The target was an SRPBCC family protein, or possibly one domain of it.

Target sequence: MQVAENFVTSAEPAIVWKVLADVERWHEWTPTVLEIKPLGNSGMVVGARYRVVQPRLRPAVYQVTECVPDRRFTWVQRFPGAAMVADHRITQREASTEVELSFSSSGLLGNIVGKVFSRLITNYVRTEARSLKHRCESGI

The starting design, an 89-residue minibinder: NDEEDEDEEYEFTFRGVTFLLTKKEYKALAKFLYAATKNKKYKKILKNIIEFLDNEPDIKDGQGNFQKKFKEILYSLFFADEDDEEEEQ

Co-folded model of the target and the binder:
Amino acid sequence: MQVAENFVTSAEPAIVWKVLADVERWHEWTPTVLEIKPLGNSGMVVGARYRVVQPRLRPAVYQVTECVPDRRFTWVQRFPGAAMVADHRITQREASTEVELSFSSSGLLGNIVGKVFSRLITNYVRTEARSLKHRCESGI
Amino acid sequence: NDEEDEDEEYEFTFRGVTFLLTKKEYKALAKFLYAATKNKKYKKILKNIIEFLDNEPDIKDGQGNFQKKFKEILYSLFFADEDDEEEEQ
């Protein structure tokens, strides 16, 4: 199962990155996040682990598996029979910035969970994309 | 109709989504849930389901019961609320 939402913004890639990479402050701009806390040293670096709390969901631990400043980061929740991948990509265009937020699930258990919760997941990804655009375009 | 018929598929319907799962896939699902849950009650239930799947050549009888337990355990792993509506009757 995979869900993706795209938007285009006049905000520079560095501005979008600053908002995205500061994951502990996501609760300030998206209603889909109640709290994100590091489980060790903070920072957006490969290997960093975060406890993510969202409405109606059990807390999840995501680990950063890819991080390219101003461009993208990926983090993954793993458990037996499943991998849940959340990807955040920033692409500079001539006059604008394109941003893609995506979520995918794999494995036998991951496919079941992803299909069963697809409406909730789609709503959360869409809400996060809209909220991110608003935050980036509001400046401060 | 032996336990070696890995091609026979059984319906599993959860929240309006229907999956076609083989007996082997049911066993794998039960083992994954067993490894994922920290709840001792659920671990015992899943162990019993795995033993049923190992010993029963035809799972038609009883599959409805363990499907209900799979749904309950799936909810417990991913939802913050143990009962979605306080549906205790």

The site on the target centered on a largely hydrophobic helical surface comprising L108, L109, N111, I112, V113, K115, V116, F117 and L120. It also took in strand residue F79, loop residues P80 and G81, and a loop carrying R56, L57 and R58. All structures and outcomes here came from computation, and none was measured. Each mutant was made from the best design so far, called the incumbent, and compared with it.

## Mutant 1: F19R

Within the binder, the F19R mutation sharply decreased predicted affinity for the target. F19, on the binder's second strand, had rested against target I112, K115 and V116, and with arginine there the complex could not be modelled reliably. Putting a charge on this mostly nonpolar patch was the likely cause.

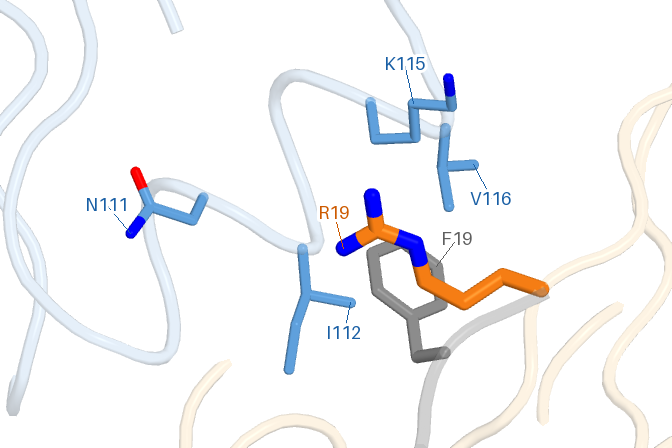
F19R near target N111, I112, K115 and V116, with the old side chain in gray, the new one in orange and target residues in blue. The close-ups each come from a single predicted structure, whose polar contacts are dashed; the text follows the consensus of the predictions, so the two can differ.

## Mutant 2: A80Y

When the binder took on A80Y, the predicted result was an improvement in binding. In the binder's tail loop, A80 had contacted target R56 and L57 and shared a backbone hydrogen bond with R56, whereas tyrosine only grazed R56, L57 and R58. The gain may have arisen elsewhere, as binder F14 and Y75 now reached target F117, and binder L74 met target L109. This mutant became the incumbent.

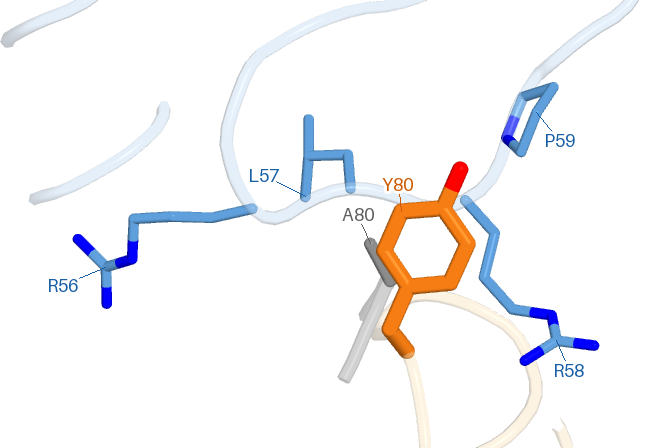
A80Y beside target R56, L57, R58 and P59.

## Mutant 3: L53I

The L53I mutant was predicted to bind about as strongly as the incumbent. Neither side chain, in the binder's third helix, kept in touch with the target. Binder Y75 lost target F117 and binder F79 lost target R56, at no evident cost. The mutation was not kept.

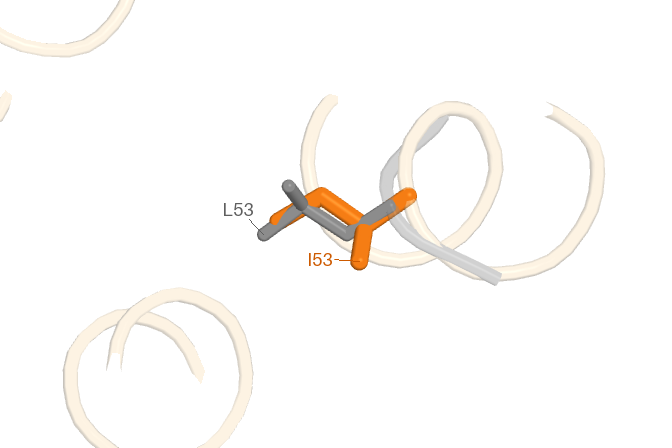
L53I, with no target residue close enough to draw.

## Mutant 4: R15L and F32T

The computed affinity conferred by R15L and F32T trailed the incumbent's by a wide margin. In a binder loop, L15 kept arginine's contact with target V116 but lost F117. In the second helix, F32 had covered target P80, G81 and L108, while threonine met P80 and L109. Binder F12, F14 and L74 also lost contacts, although F78 gained target F117. Thinner packing may explain the drop, but neither mutation was tested alone.

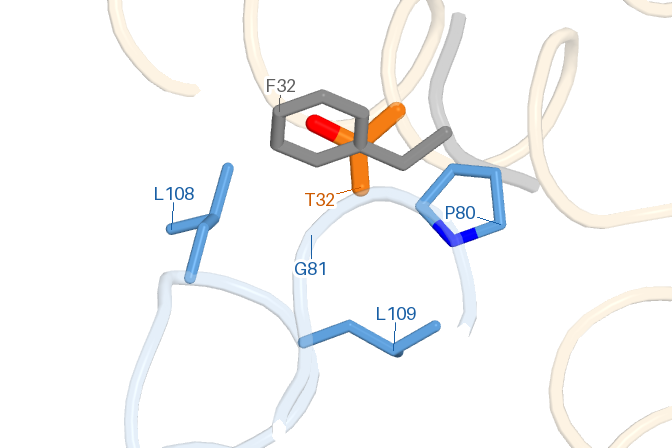
F32T with target P80, G81, L108 and L109.

## Mutant 5: F32Y and F78V

Together, F32Y and F78V increased the binder's predicted affinity. Y32 retained the ring's contacts with target P80, G81 and L108 and added L109. In the fourth helix, V78 preserved a backbone hydrogen bond with target R58, but lay against target F117 instead of F79, M84 and V113. Binder L74 shifted from target L109 to I112. Both mutations were carried forward, with the credit unresolved at this stage.

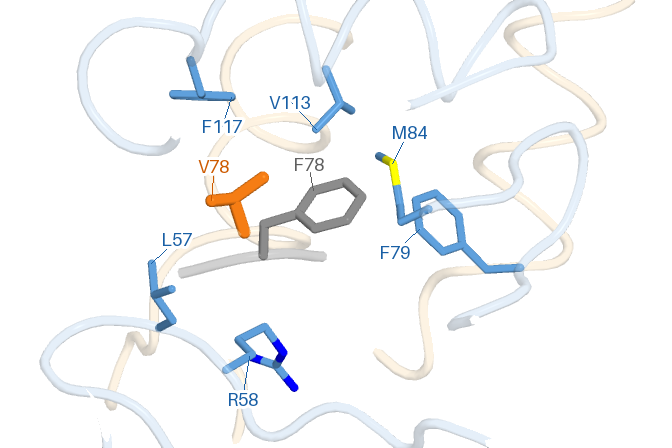
F78V among target L57, R58, F79, M84, V113 and F117.

## Mutant 6: F79S

Giving the binder F79S resulted in a large predicted loss of binding. Binder F79, just past the fourth helix, had spanned target R56 and L57 in the loop and F117 and L120 on the helical surface. Serine, presumably too small and polar to bridge them, left no dependable binding mode.

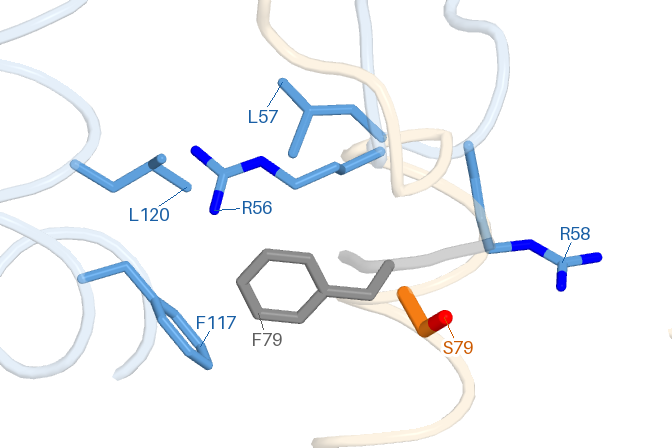
F79S overlaid on the incumbent's pose, with target R56, L57, R58, F117 and L120.

## Mutant 7: E25I and Y32W

The mutant with E25I and Y32W was expected to bind much less strongly. In the second helix, I25 settled against target L108, which glutamate had only brushed. W32 kept target P80 and G81 but lost L108 and L109, and binder L74 left target I112. Tryptophan may have been too bulky, though its effect was not separated from that of E25I.

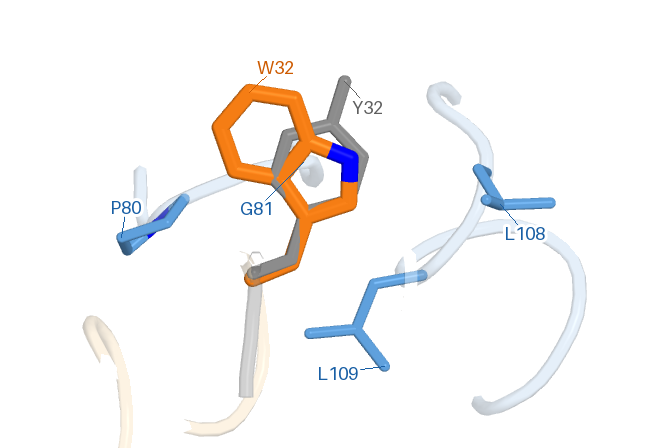
Y32W with target P80, G81, L108 and L109.

## Mutant 8: F14S and L74I

The predicted affinity conferred by F14S and L74I fell far short of the incumbent's. F14, on the first strand, had covered target V116 and F117, and L74, in the fourth helix, had touched target I112. The mutant could not be placed with confidence. Losing the aromatic ring was a plausible cause, but this pair alone could not establish it.

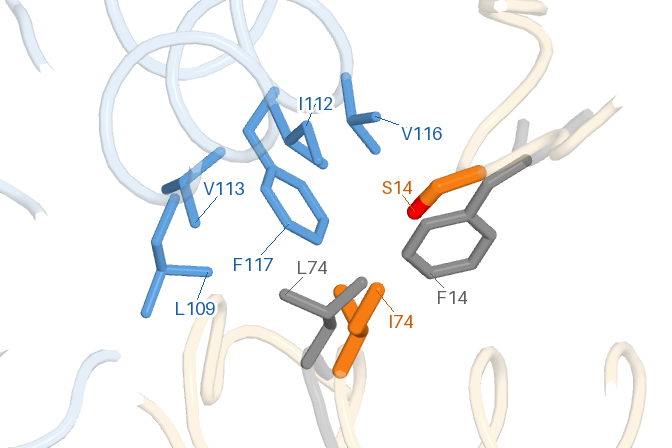
F14S and L74I overlaid on the incumbent's pose, with target L109, I112, V113, V116 and F117.

## Mutant 9: A36E and L74I

Within the binder, A36E and L74I raised the modelled affinity. In the second helix, E36 kept alanine's contact with target P80 and extended to target F79, perhaps through the nonpolar stem of its side chain. I74 lay against target L109 in place of I112. Binder V78 gained target V113, while binder F14 lost target F117. Either mutation could have supplied the gain, and both entered the incumbent. The tolerance of L74I here pointed to F14S as the problem in mutant 8.

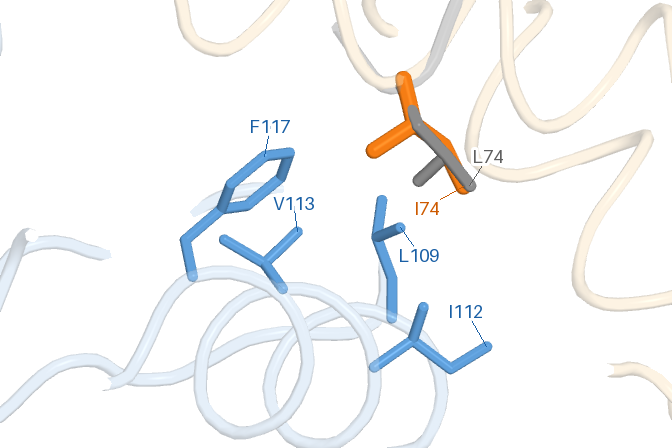
L74I near target L109, I112, V113 and F117.

## Mutant 10: F14A and V78F

When the binder took on F14A and V78F, the computed result was a severe loss of binding. Binder F14 had contacted target V116, and V78 had sat against target V113 and F117 while bonding to the R58 backbone. No trustworthy complex emerged. Either a gap at binder position 14 or crowding at 78 could have been responsible.

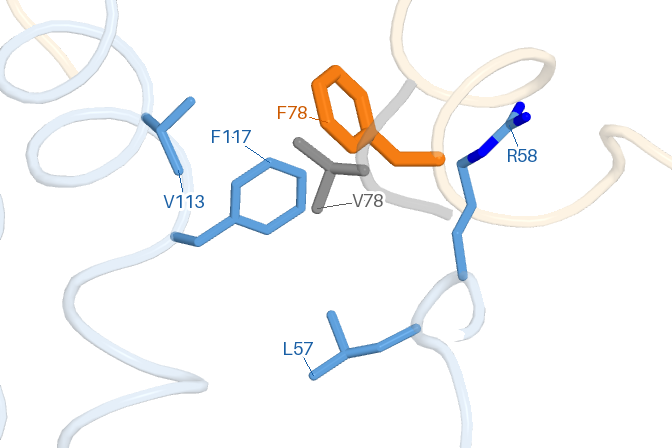
V78F with target L57, R58, V113 and F117.

## Mutant 11: V17T

The V17T mutant was predicted to bind far less strongly. V17, on the second strand, had leaned on target K115 and V116, and the mutant's placement became uncertain. Threonine is close to valine in shape but swaps a methyl for a hydroxyl, which suggested that this spot needed a nonpolar side chain.

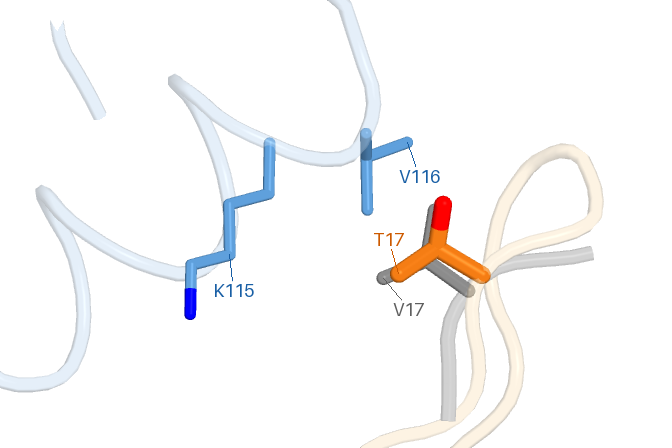
V17T overlaid on the incumbent's pose, beside target K115 and V116.

## Mutant 12: E25Q

The expected affinity conferred by E25Q roughly equaled the incumbent's. Both side chains only skimmed target L108 from the second helix, so the charge at this peripheral position seemed to matter little. The incumbent kept E25.

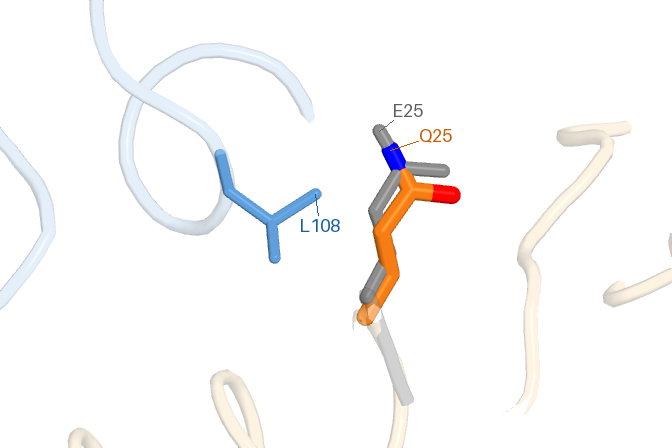
E25Q near target L108.

## Mutant 13: L21W and Y80V

The L21W and Y80V mutations greatly lowered the binder's predicted affinity. On the second strand, L21 had hardly reached target L108, whereas tryptophan pressed on L108 and I112. V80 kept the backbone hydrogen bond that Y80 made to target R56 in this incumbent, and added packing against R56, L57 and R58. However, binder L29 and Y32 both lost target L109. The tryptophan may have displaced the second helix, though neither mutation was isolated.

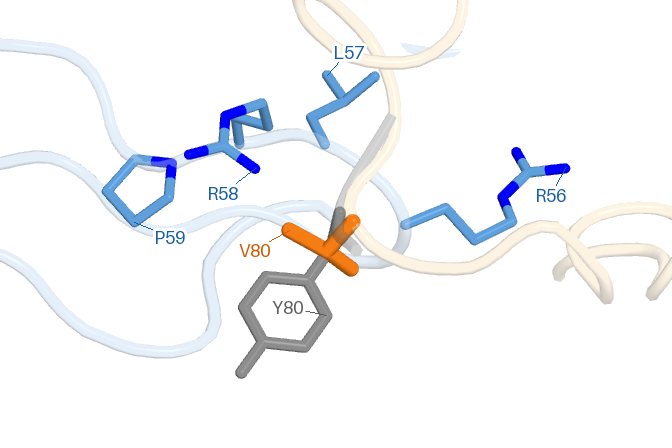
Y80V beside target R56, L57, R58 and P59.

## Mutant 14: V78F

With V78F alone, the predicted result was a large loss of binding. Valine had fitted against target V113 and F117 with its backbone bonded to R58, and restoring phenylalanine gave no reliable complex. Early designs had accommodated F78, so the ring may have become too large only alongside the mutations acquired at binder positions 32, 36 and 74.

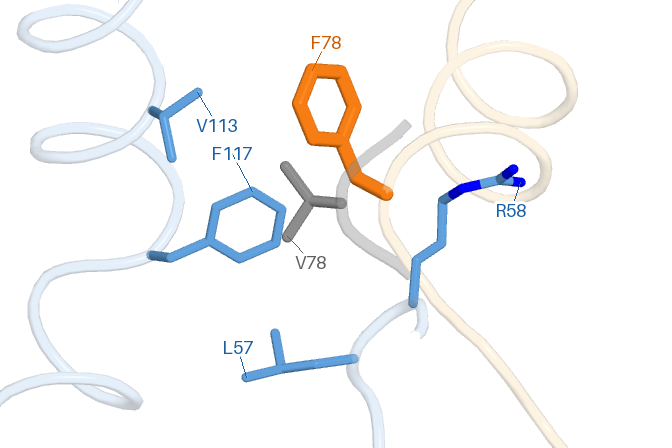
V78F among target L57, R58, V113 and F117.

## Mutant 15: Y32Q and Y80K

The mutant with Y32Q and Y80K was computed to bind about as strongly as the incumbent. Q32 contacted target P80, G81 and L109 and formed a hydrogen bond to the L109 backbone, perhaps offsetting the loss of L108. Binder E36 lost target P80. K80 retained the bond to target R56, which involved only backbone atoms. Neither mutation was kept.

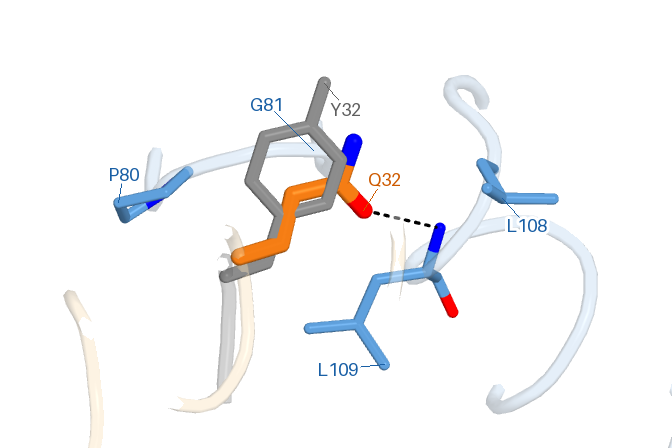
Y32Q with target P80, G81, L108 and L109.

## Mutant 16: F79S

The predicted affinity conferred by F79S, now in the presence of E36 and I74, lagged far behind the incumbent's. Binder F79 had still linked target R56 and L57 with F117 and L120, and serine again left the complex unresolved. The newer mutations apparently could not make up for that ring.

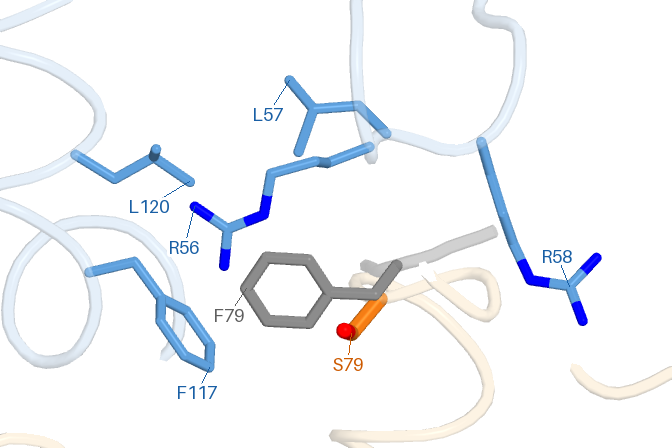
F79S laid onto the incumbent's pose, near target R56, L57, R58, F117 and L120.

## Mutant 17: F14S and Y32Q

Within the binder, F14S and Y32Q steeply decreased the computed affinity. F14 had rested on target V116, and Y32 on target P80, G81, L108 and L109, but the mutant found no convincing position. Because Y32Q had been tolerated in mutant 15, F14S was the likelier cause.

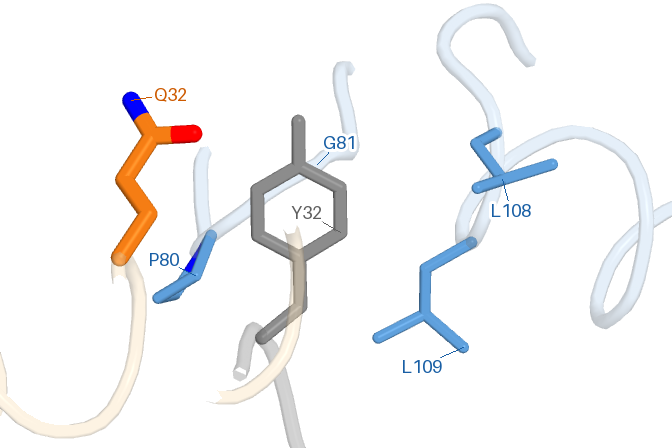
Y32Q laid onto the incumbent's pose, with target P80, G81, L108 and L109.

## Mutant 18: V78F and Y80K

When the binder took on V78F and Y80K, the predicted result was much weaker binding. V78 and Y80 had paired with the backbone of target R58 and R56 respectively, with valine also touching V113 and F117. The mutant could not be placed reliably. V78F had done the same alone and Y80K had been tolerated earlier, so the phenylalanine was probably responsible.

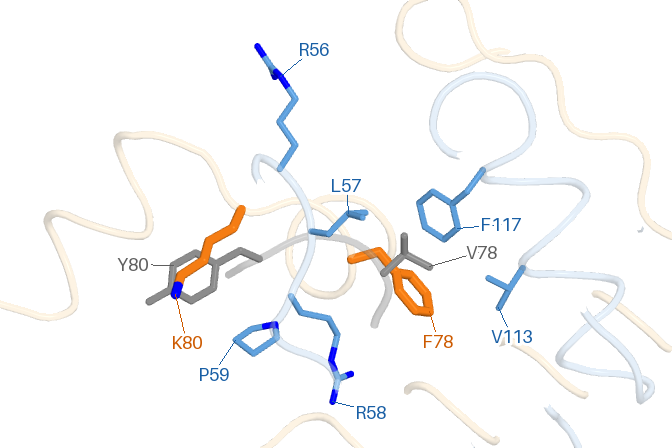
V78F and Y80K with target R56, L57, R58, P59, V113 and F117.

## The resulting design

The best design was mutant 9, which carried F32Y, A36E, L74I, F78V and A80Y. It was predicted to bind far better than the starting design, with a confidently modelled interface.

Final sequence: NDEEDEDEEYEFTFRGVTFLLTKKEYKALAKYLYAETKNKKYKKILKNIIEFLDNEPDIKDGQGNFQKKFKEIIYSLVFYDEDDEEEEQ

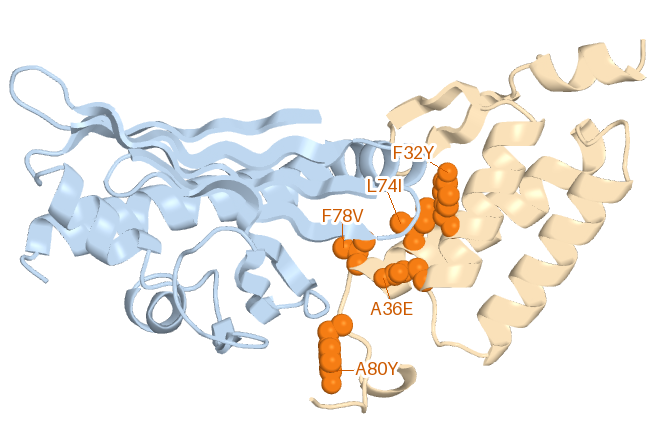
The whole final complex, with the target in pale blue, the binder in pale orange and side chains that differ from the start as orange spheres.

The predictions favored nonpolar cover for target I112, K115 and V116, supplied by binder F14, V17 and F19. They also favored an aromatic binder F79 bridging the target's loop and helical surface and, in the later designs, a compact valine at 78 against target V113 and F117. Binder positions 78 and 80 held target R58 and R56 through backbone hydrogen bonds.

Near target P80 and L109, the favored binder combination was Y32, E36 and I74, although each arrived as part of a pair. Glutamine at 32 with lysine at 80 served about as well as the two tyrosines. The predictions argued against small residues at binder positions 14 and 79, polarity at 17, charge at 19 and a return to phenylalanine at 78. Less certainly, since each was tested with a second mutation, they disfavored tryptophan at 21 or 32 and threonine at 32.